# Mutating a minibinder against SpoVG

The target was septation protein SpoVG from the Parcubacteria group.

Target sequence: MTSSLLISEIQFVPIKPREGLVGFASFVLDGRYYVGSVAVYTRLSGIGYRLVYPAKKVGERSFNTFNPIDPVVGRAIEEKVSAKVYELLEERTEERSAR

Starting binder sequence: SEEEKVAEFLYNEIKKAKNDEELGKKAILLFQETGGREKMILKTAKILAKKLGKNEILYMLRQGVKYFIKNMAQYPDDEDILYLRKIIKKFKNQ

Here is the predicted structure of the unmutated complex.
Amino acid sequence: MTSSLLISEIQFVPIKPREGLVGFASFVLDGRYYVGSVAVYTRLSGIGYRLVYPAKKVGERSFNTFNPIDPVVGRAIEEKVSAKVYELLEERTEERSAR
Amino acid sequence: SEEEKVAEFLYNEIKKAKNDEELGKKAILLFQETGGREKMILKTAKILAKKLGKNEILYMLRQGVKYFIKNMAQYPDDEDILYLRKIIKKFKNQ
């Protein structure tokens, strides 16, 4: 049985880029689960974006509070979030471009 | 040249690294300062290798992989890890 993951209400809050970090994303999964504070980084190739899911530090260790465990799901979320991030950053660039 | 300016900056940054984790961060900085472009990365790494030695730069890049696995990667087939390994392979065979 195959079921599709519904990813919706994608939001992106840009920051001044720092060490590859360009901002934070949030989204809703299957219309039921809000996932926030997902860090968005540029990929090392300079093309595309990568997500780092929120984590909590407990002593010297860090644990993700929410993350996909299936790489197929993780890449699907990343693809849709990245498309939104690109759209928003491209739109800002176009608004500031001179002729 | 642009790669020479980037290499000069990175040379100074690499010398500040006090441990392997900091050295791994300098490997990541190489990718960031070159815009992640393969040709530019390899040209810059070659200049750095003339100053610090090829094996030293290879070691730094391998620490970059370790840093990324520990701190950034979410999956075993992470695209950035694959790209780091691709650059290491090409630099080694230069």

All structures and binding effects described here were predicted by computation, and none was measured in a lab.

## Binder helix 5 and the nearby loops

Step 1 put D77N and D80S into the binder, and predicted binding was far weaker than for the reference (the best design so far, here the starting one). Binder D77, in a loop, had formed a salt bridge with target R75. D80, on helix 5, had bridged target R43 and R50, packed against R43 and L44, and hydrogen-bonded to the L44 backbone. The variant could not be placed reliably, plausibly because two negative charges facing arginines were gone.

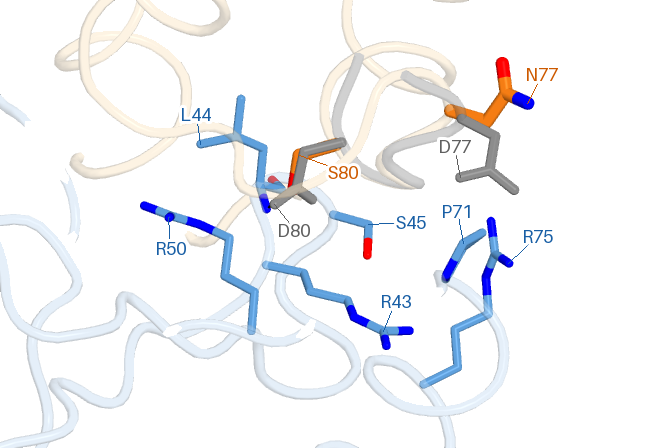
Binder D80S and D77N near target R43, L44, R50 and R75, with old side chains in gray, new ones in orange and target residues in blue. Dashes in these pictures mark polar contacts in a single prediction; the text counts only contacts that most of the models share.

Step 2 tried D80M and Y83L, both on helix 5, and the calculation strongly disfavored them. Methionine had no way to reproduce the salt bridges of D80, while leucine replaced a ring that had rested on target L44 and S45. No dependable pose emerged, so blaming the lost carboxylate was only an inference.

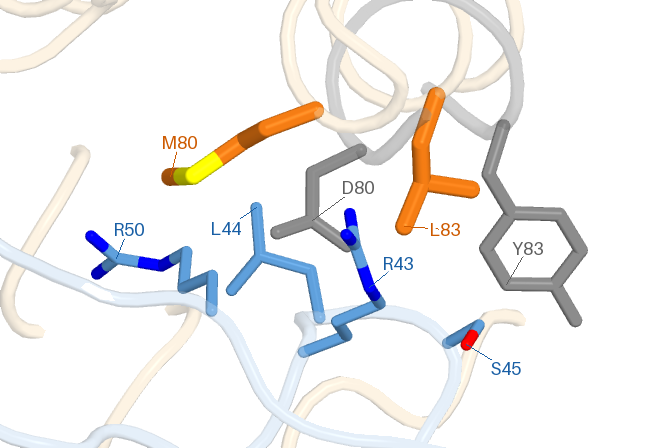
Binder D80M and Y83L with target R43, L44, S45 and R50.

Step 3 combined the loop mutations G36D and D77E, which were expected to reduce affinity. Binder G36 had only grazed target L44, S45 and G46, whereas the aspartate packed against G46. E77 kept its charge but lost the salt bridge to target R75, a reminder that ion pairs depend on geometry too. Either mutation could have been responsible.

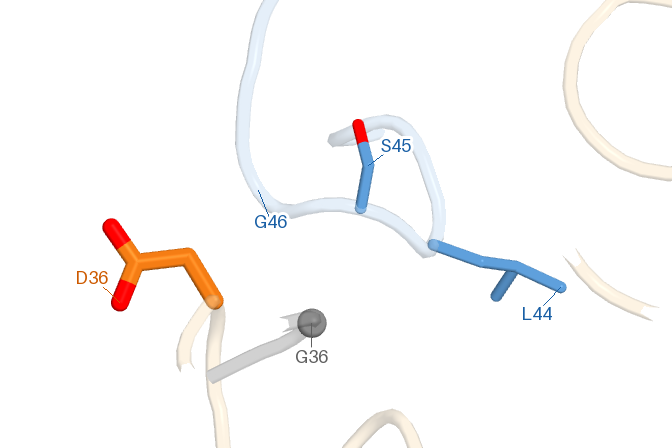
Binder G36D beside target L44, S45 and G46.

In step 4, Y75W and E79D left predicted binding about the same, and the reference was kept. Binder loop residue 75 went from packing on target P71 and G74 to packing on D70 and P71. On helix 5, the shorter D79 hardly reached target R43, so the salt bridge E79 had made there appeared dispensable.

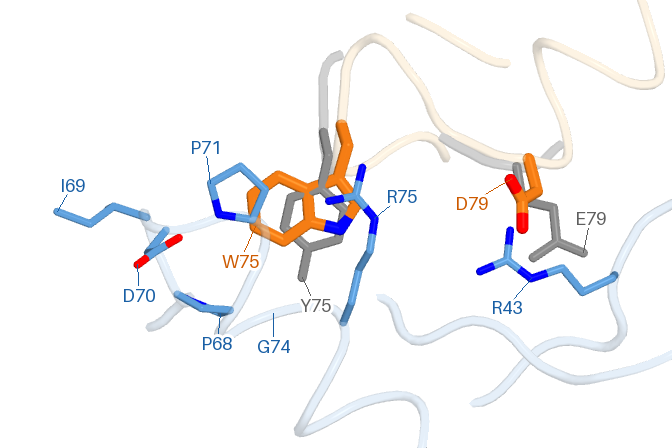
Binder Y75W and E79D with target residues including R43, D70, P71 and G74.

## Binder helices 2 and 4

Step 5 placed I28F and Q32M on helix 2 and was predicted to destabilize the complex. Binder I28 had packed on target L44, but phenylalanine found no lasting partner. M32 touched target E19 and L44 without the glutamine's hydrogen bond to the E19 backbone. Binder D80 gained hydrogen bonds to target S45, yet F31 came off L44, E79 and D80 stopped packing on R43, and binder E33 ended up near the like-charged E19. The cost may have come from this wider rearrangement.

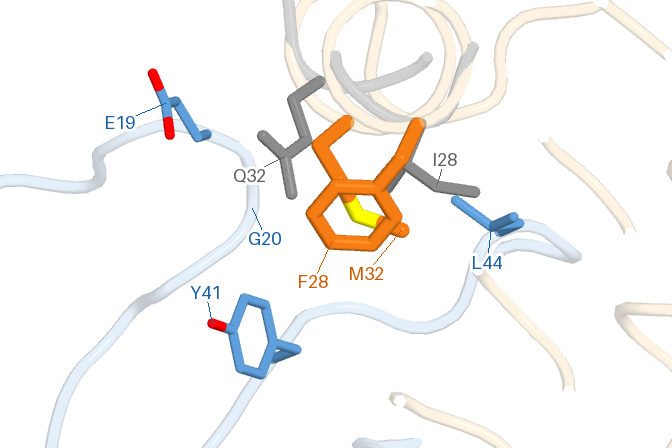
Binder Q32M and I28F near target E19, G20, Y41 and L44, with the old binder laid onto the new pose.

Step 6, M72F with D78Q, was predicted to be harmless but brought no gain and was not kept. On helix 4, F72 still packed against target Y41 and R50, though its backbone hydrogen bond to R50 was gone. Q78, on helix 5, gave up a salt bridge to target R43. New bridges from binder K25 to target E19 and from binder D77 to R43 may have compensated.

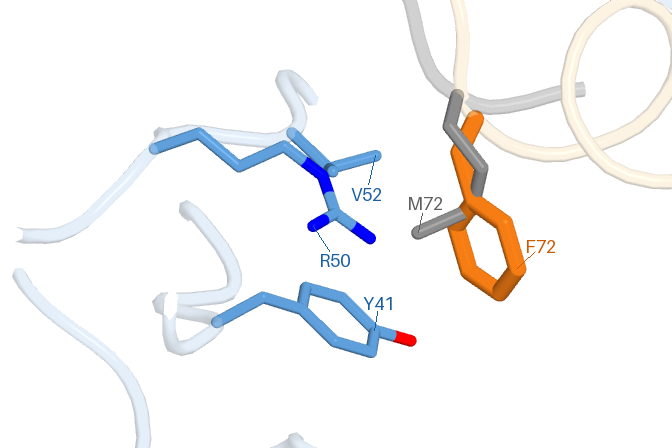
Binder M72F with target Y41, R50 and V52.

Step 7 introduced Q32Y and A73I, and predicted binding was stronger, making this the new reference. Y32 traded the hydrogen bond to the target E19 backbone for packing across E19, G20 and L44, and binder L29 also settled against E19. In the loop, I73 only brushed target R50, where alanine had made no steady contact. A broad ring covering two target loops seemed the likelier explanation, although neither mutation was tested alone.

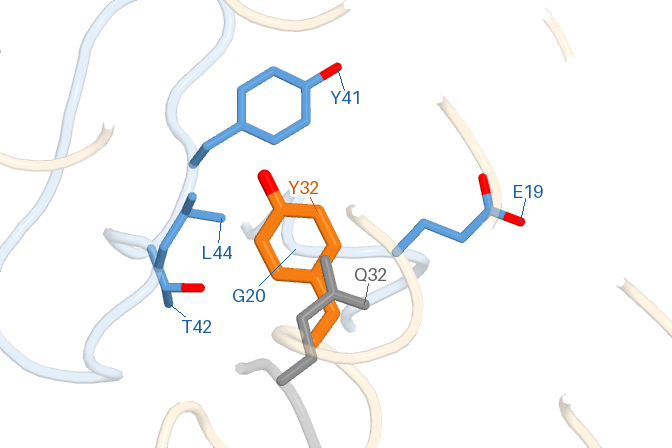
Binder Q32Y with target E19, G20, Y41, T42 and L44.

## Around target Y53, L44 and E19

Step 8 paired K39E with Q74N, which the calculation neither favored nor disfavored, so both were set aside. Binder position 39, on helix 3, had no steady target contact with either charge. In the loop, N74 kept the packing on target Y53 and added a hydrogen bond to the L51 backbone, while binder Y75 and D77 picked up contacts with target R75. These additions brought no evident benefit.

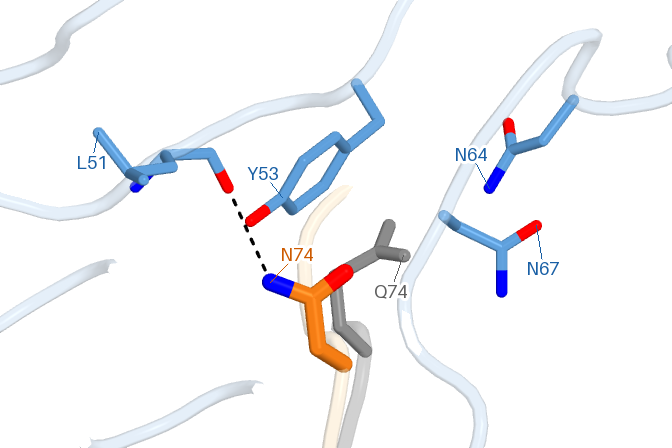
Binder Q74N with target L51, Y53, N64 and N67.

With F68L and Y83F in step 9, expected affinity hardly moved, and the reference stood. On helix 4, binder F68 had packed on target L44 and R50, while leucine just skimmed L44. F83 kept the tyrosine's contacts with L44 and S45, suggesting that the hydroxyl mattered little. Elsewhere, binder L84 lost touch with L44 and Y32 gained a hydrogen bond to the target T42 backbone.

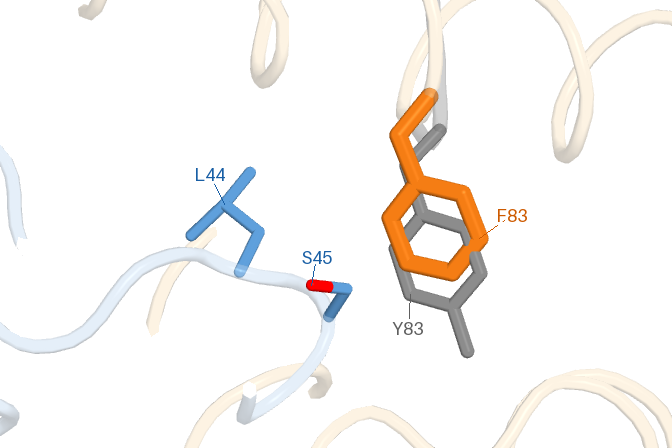
Binder Y83F beside target L44 and S45.

Step 10 made Y32K and P76K, a pair predicted to be harmful. K32 hydrogen-bonded to target T42 and still touched G20, but no longer covered E19 or L44. Loop residue 76 lost its backbone hydrogen bond to target R75, and binder L29 and M72 came away from target E19 and V52, respectively. Removing the proline may have loosened the loop, though its effect could not be separated from that of Y32K.

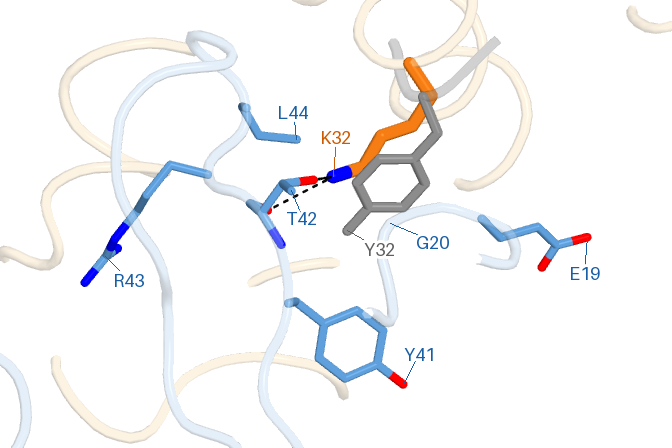
Binder Y32K with target residues including E19, G20, T42 and L44.

Step 11 tested R37A and D80V, and predicted binding became far weaker. Binder loop residue R37 had made only glancing contact with target S45, whereas D80 had held both R43 and R50. The variant had no trustworthy pose to inspect, but a nonpolar valine facing two arginines was the more plausible cause.

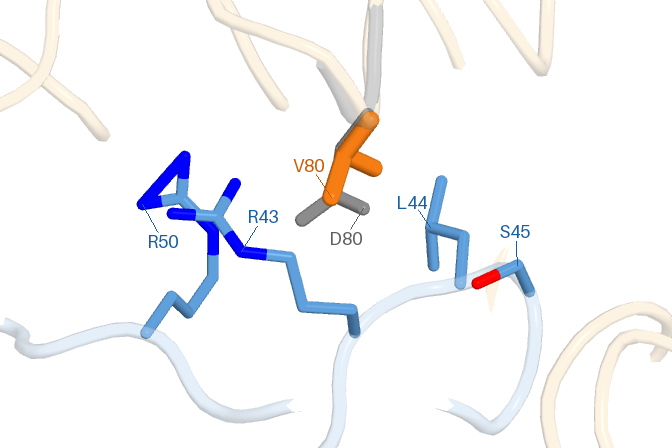
Binder D80V near target R43, L44, S45 and R50, with the variant laid onto the earlier design's pose.

Y11L and Y32R, in step 12, were predicted to be about neutral and were not carried forward. Binder position 11, on helix 1, had no steady target contact before or after. R32 packed on target E19 and G20 and hydrogen-bonded to the T42 side chain and the backbones of E19, T42 and R43. This polar network apparently made up for losing the ring's contact with L44 and binder L29's contact with E19.

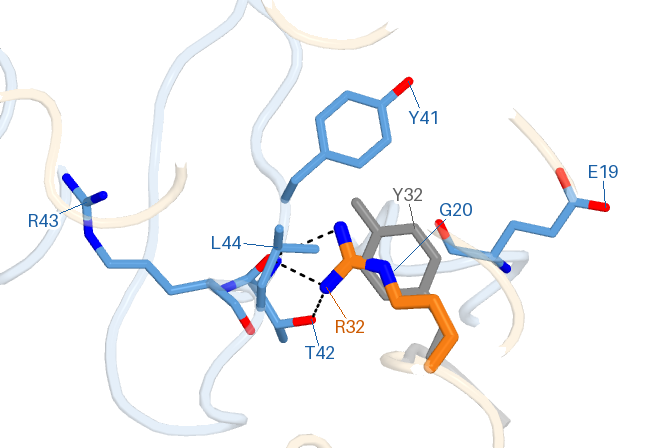
Binder Y32R with target residues including E19, G20, T42 and R43.

## The target's T42–G46 segment

Step 13 brought in G36R and F68H, which were predicted to destabilize the complex greatly. Binder R36 packed on target T42, L44 and G46 and hydrogen-bonded to T42. H68 kept L44 but lost R50, and binder M72 lost target V52. Despite its new contacts, the arginine may have crowded the target loop, or the more polar histidine may have been a poor partner for L44.

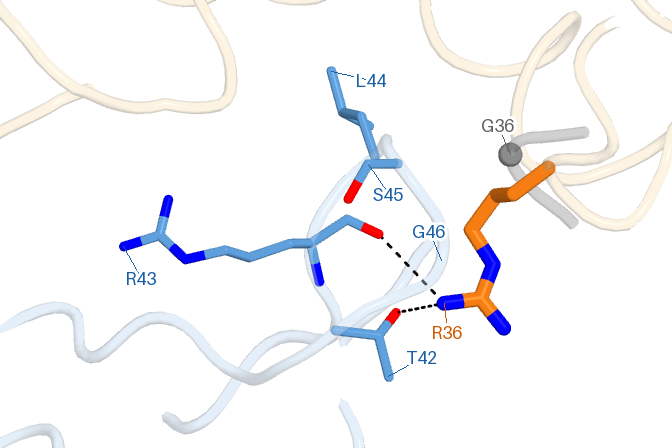
Binder G36R beside target T42, R43, L44, S45 and G46.

Step 14 paired G36R with M72L, and the calculation strongly disfavored the result. R36 made the same contacts as before. Binder M72 had packed on target Y41, R50 and V52 and formed a backbone hydrogen bond to R50, but the branched leucine scarcely reached R50. Binder D78 also lost a salt bridge to R50. The shared G36R was a natural suspect, but both variants had disturbed helix 4 contacts as well.

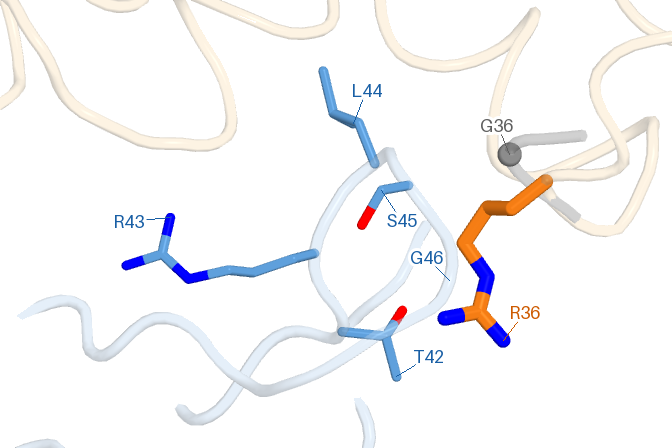
Binder G36R with target residues T42 through G46.

In step 15, K25R and D80L were expected to reduce affinity sharply. Binder K25, on helix 2, had only lightly touched target E19. Leucine was close to aspartate in shape but offered target R43 and R50 neither charge nor a side-chain hydrogen-bond acceptor. As with serine, methionine and valine at position 80, no reliable pose was found, pointing to the carboxylate as the common missing piece.

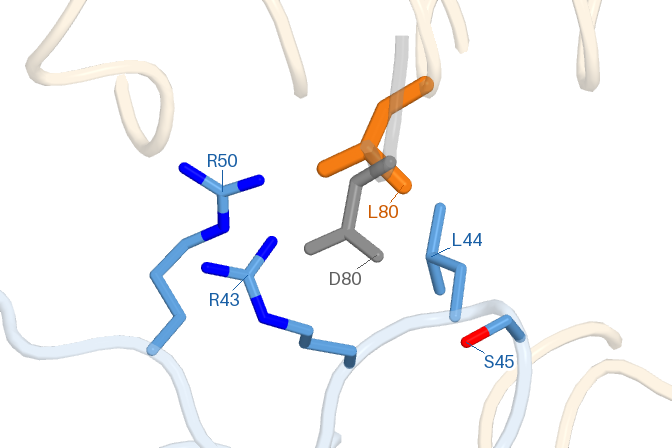
Binder D80L with target R43, L44, S45 and R50.

## The binder loop facing target Y53 and N67

Step 16 tried Q74V and Y83V, which were predicted to be helpful and entered the reference. Binder V74 lost the glutamine's packing on target Y53, and V83 kept L44 while letting go of S45. Nearby, binder I73 took over the backbone hydrogen bond to target R50 from M72 and packed on N67. Binder P76 met target P71, and M72 left Y41. The mutated side chains' own contacts did not explain the gain, which may have come from the loop resettling.

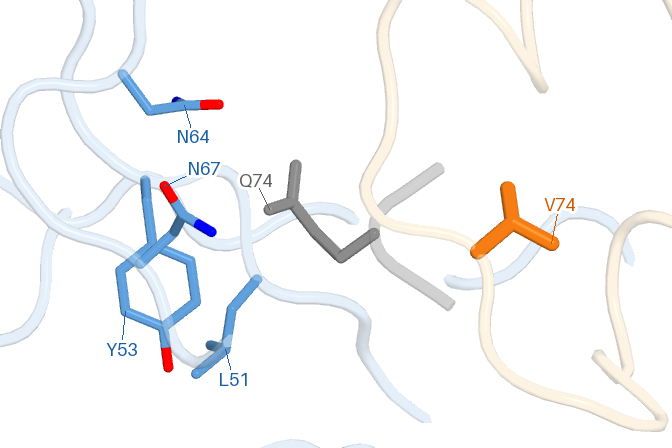
Binder Q74V with target L51, Y53, N64 and N67.

Step 17 applied V74Q and D78P, and predicted binding was stronger, so the reference changed again. The restored glutamine packed on target V52, Y53, N64 and N67. It hydrogen-bonded to N64 and the Y53 backbone, and through its own backbone to N67. P78 gave up the salt bridge to target R50 and made no steady contact. Binder M72 regained Y41 and the R50 hydrogen bond, I73 lost its new contacts, and K25 bridged to target E19. Since Q74 had done much less earlier, the rigid proline may have helped position the loop, perhaps together with V83.

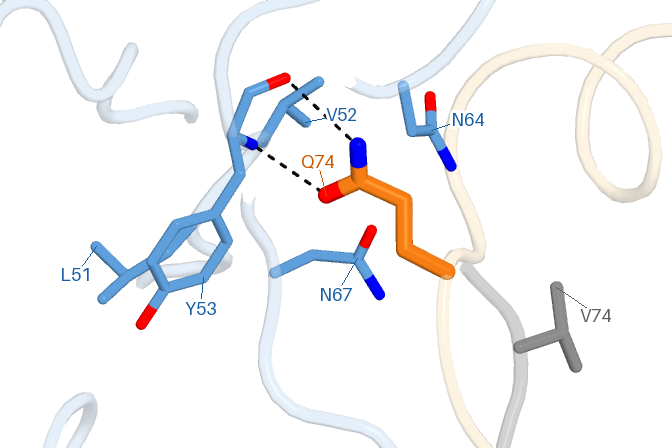
Binder V74Q near target L51, V52, Y53, N64 and N67, with the old binder laid onto the new pose.

## The target's E19 and L44 loops

Step 18 combined K25Y with G36A and was disfavored by the calculation. Binder Y25 replaced the salt bridge to target E19 with a hydrogen bond and packing. A36 only grazed target R43 through G46, and binder V83 gained contact with S45. The lost charge pair could have been the cause, as could the loss of glycine's backbone freedom.

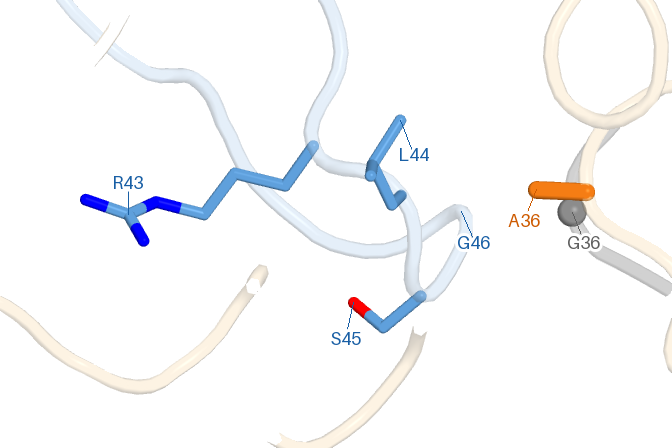
Binder G36A beside target R43, L44, S45 and G46.

Step 19 made Y32K and F68W, and predicted binding was far weaker. Both original rings had packed on target L44, with Y32 also covering E19 and G20 and F68 touching R50. The variant gave no credible pose. Removing one ring and enlarging the other may have spoiled the fit around L44.

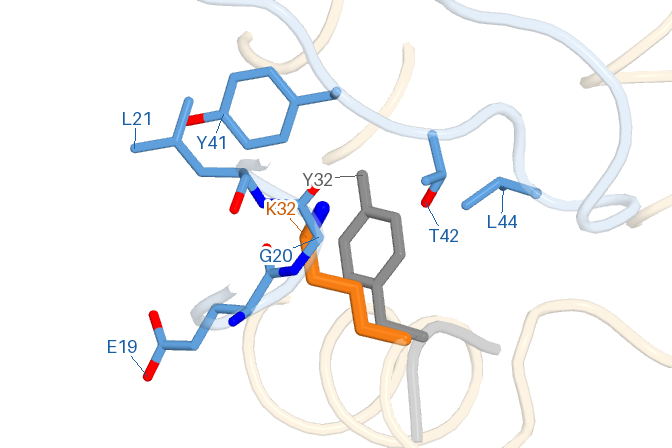
Binder Y32K near target E19, G20, T42 and L44, with the variant laid onto the earlier design's pose.

## The interface as a whole

The best design came from step 17 and carried Q32Y, A73I, D78P and Y83V. Its predicted binding was far stronger than that of the starting binder, and its interface was modelled with confidence.

Final binder sequence: SEEEKVAEFLYNEIKKAKNDEELGKKAILLFYETGGREKMILKTAKILAKKLGKNEILYMLRQGVKYFIKNMIQYPDPEDILVLRKIIKKFKNQ

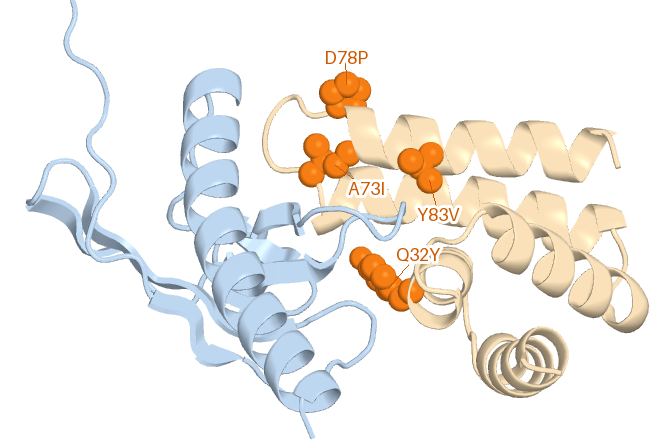
The whole final complex, with the target in pale blue, the binder in pale orange and side chains that differ from the start as orange spheres.

Most consistently, the predictions favored aspartate at binder position 80, pairing with target R43 and R50 and hydrogen-bonding to the L44 backbone. Binder D77 joined it on those arginines in the final design, while the salt bridges from positions 78 and 79 appeared expendable. Target L44 was surrounded by hydrophobic and aromatic side chains from binder F31, Y32, F68, V83 and L84. Position 83 did not need a ring, and variants with leucine at 68 or arginine at 32 were tolerated.

Further out, the favored binder had lysine at 25 opposite target E19, methionine at 72 against Y41 and V52, an aromatic ring at 75 on P71, and glutamine at 74 bonding to Y53, N64 and N67, with proline nearby at 78.

The predictions argued against replacing binder D80 with an uncharged residue or giving G36 a side chain, and more tentatively against lysine at 32, histidine or tryptophan at 68, and leucine at 72. Because every step changed two residues, the preferences that recurred with different partner mutations were the best supported.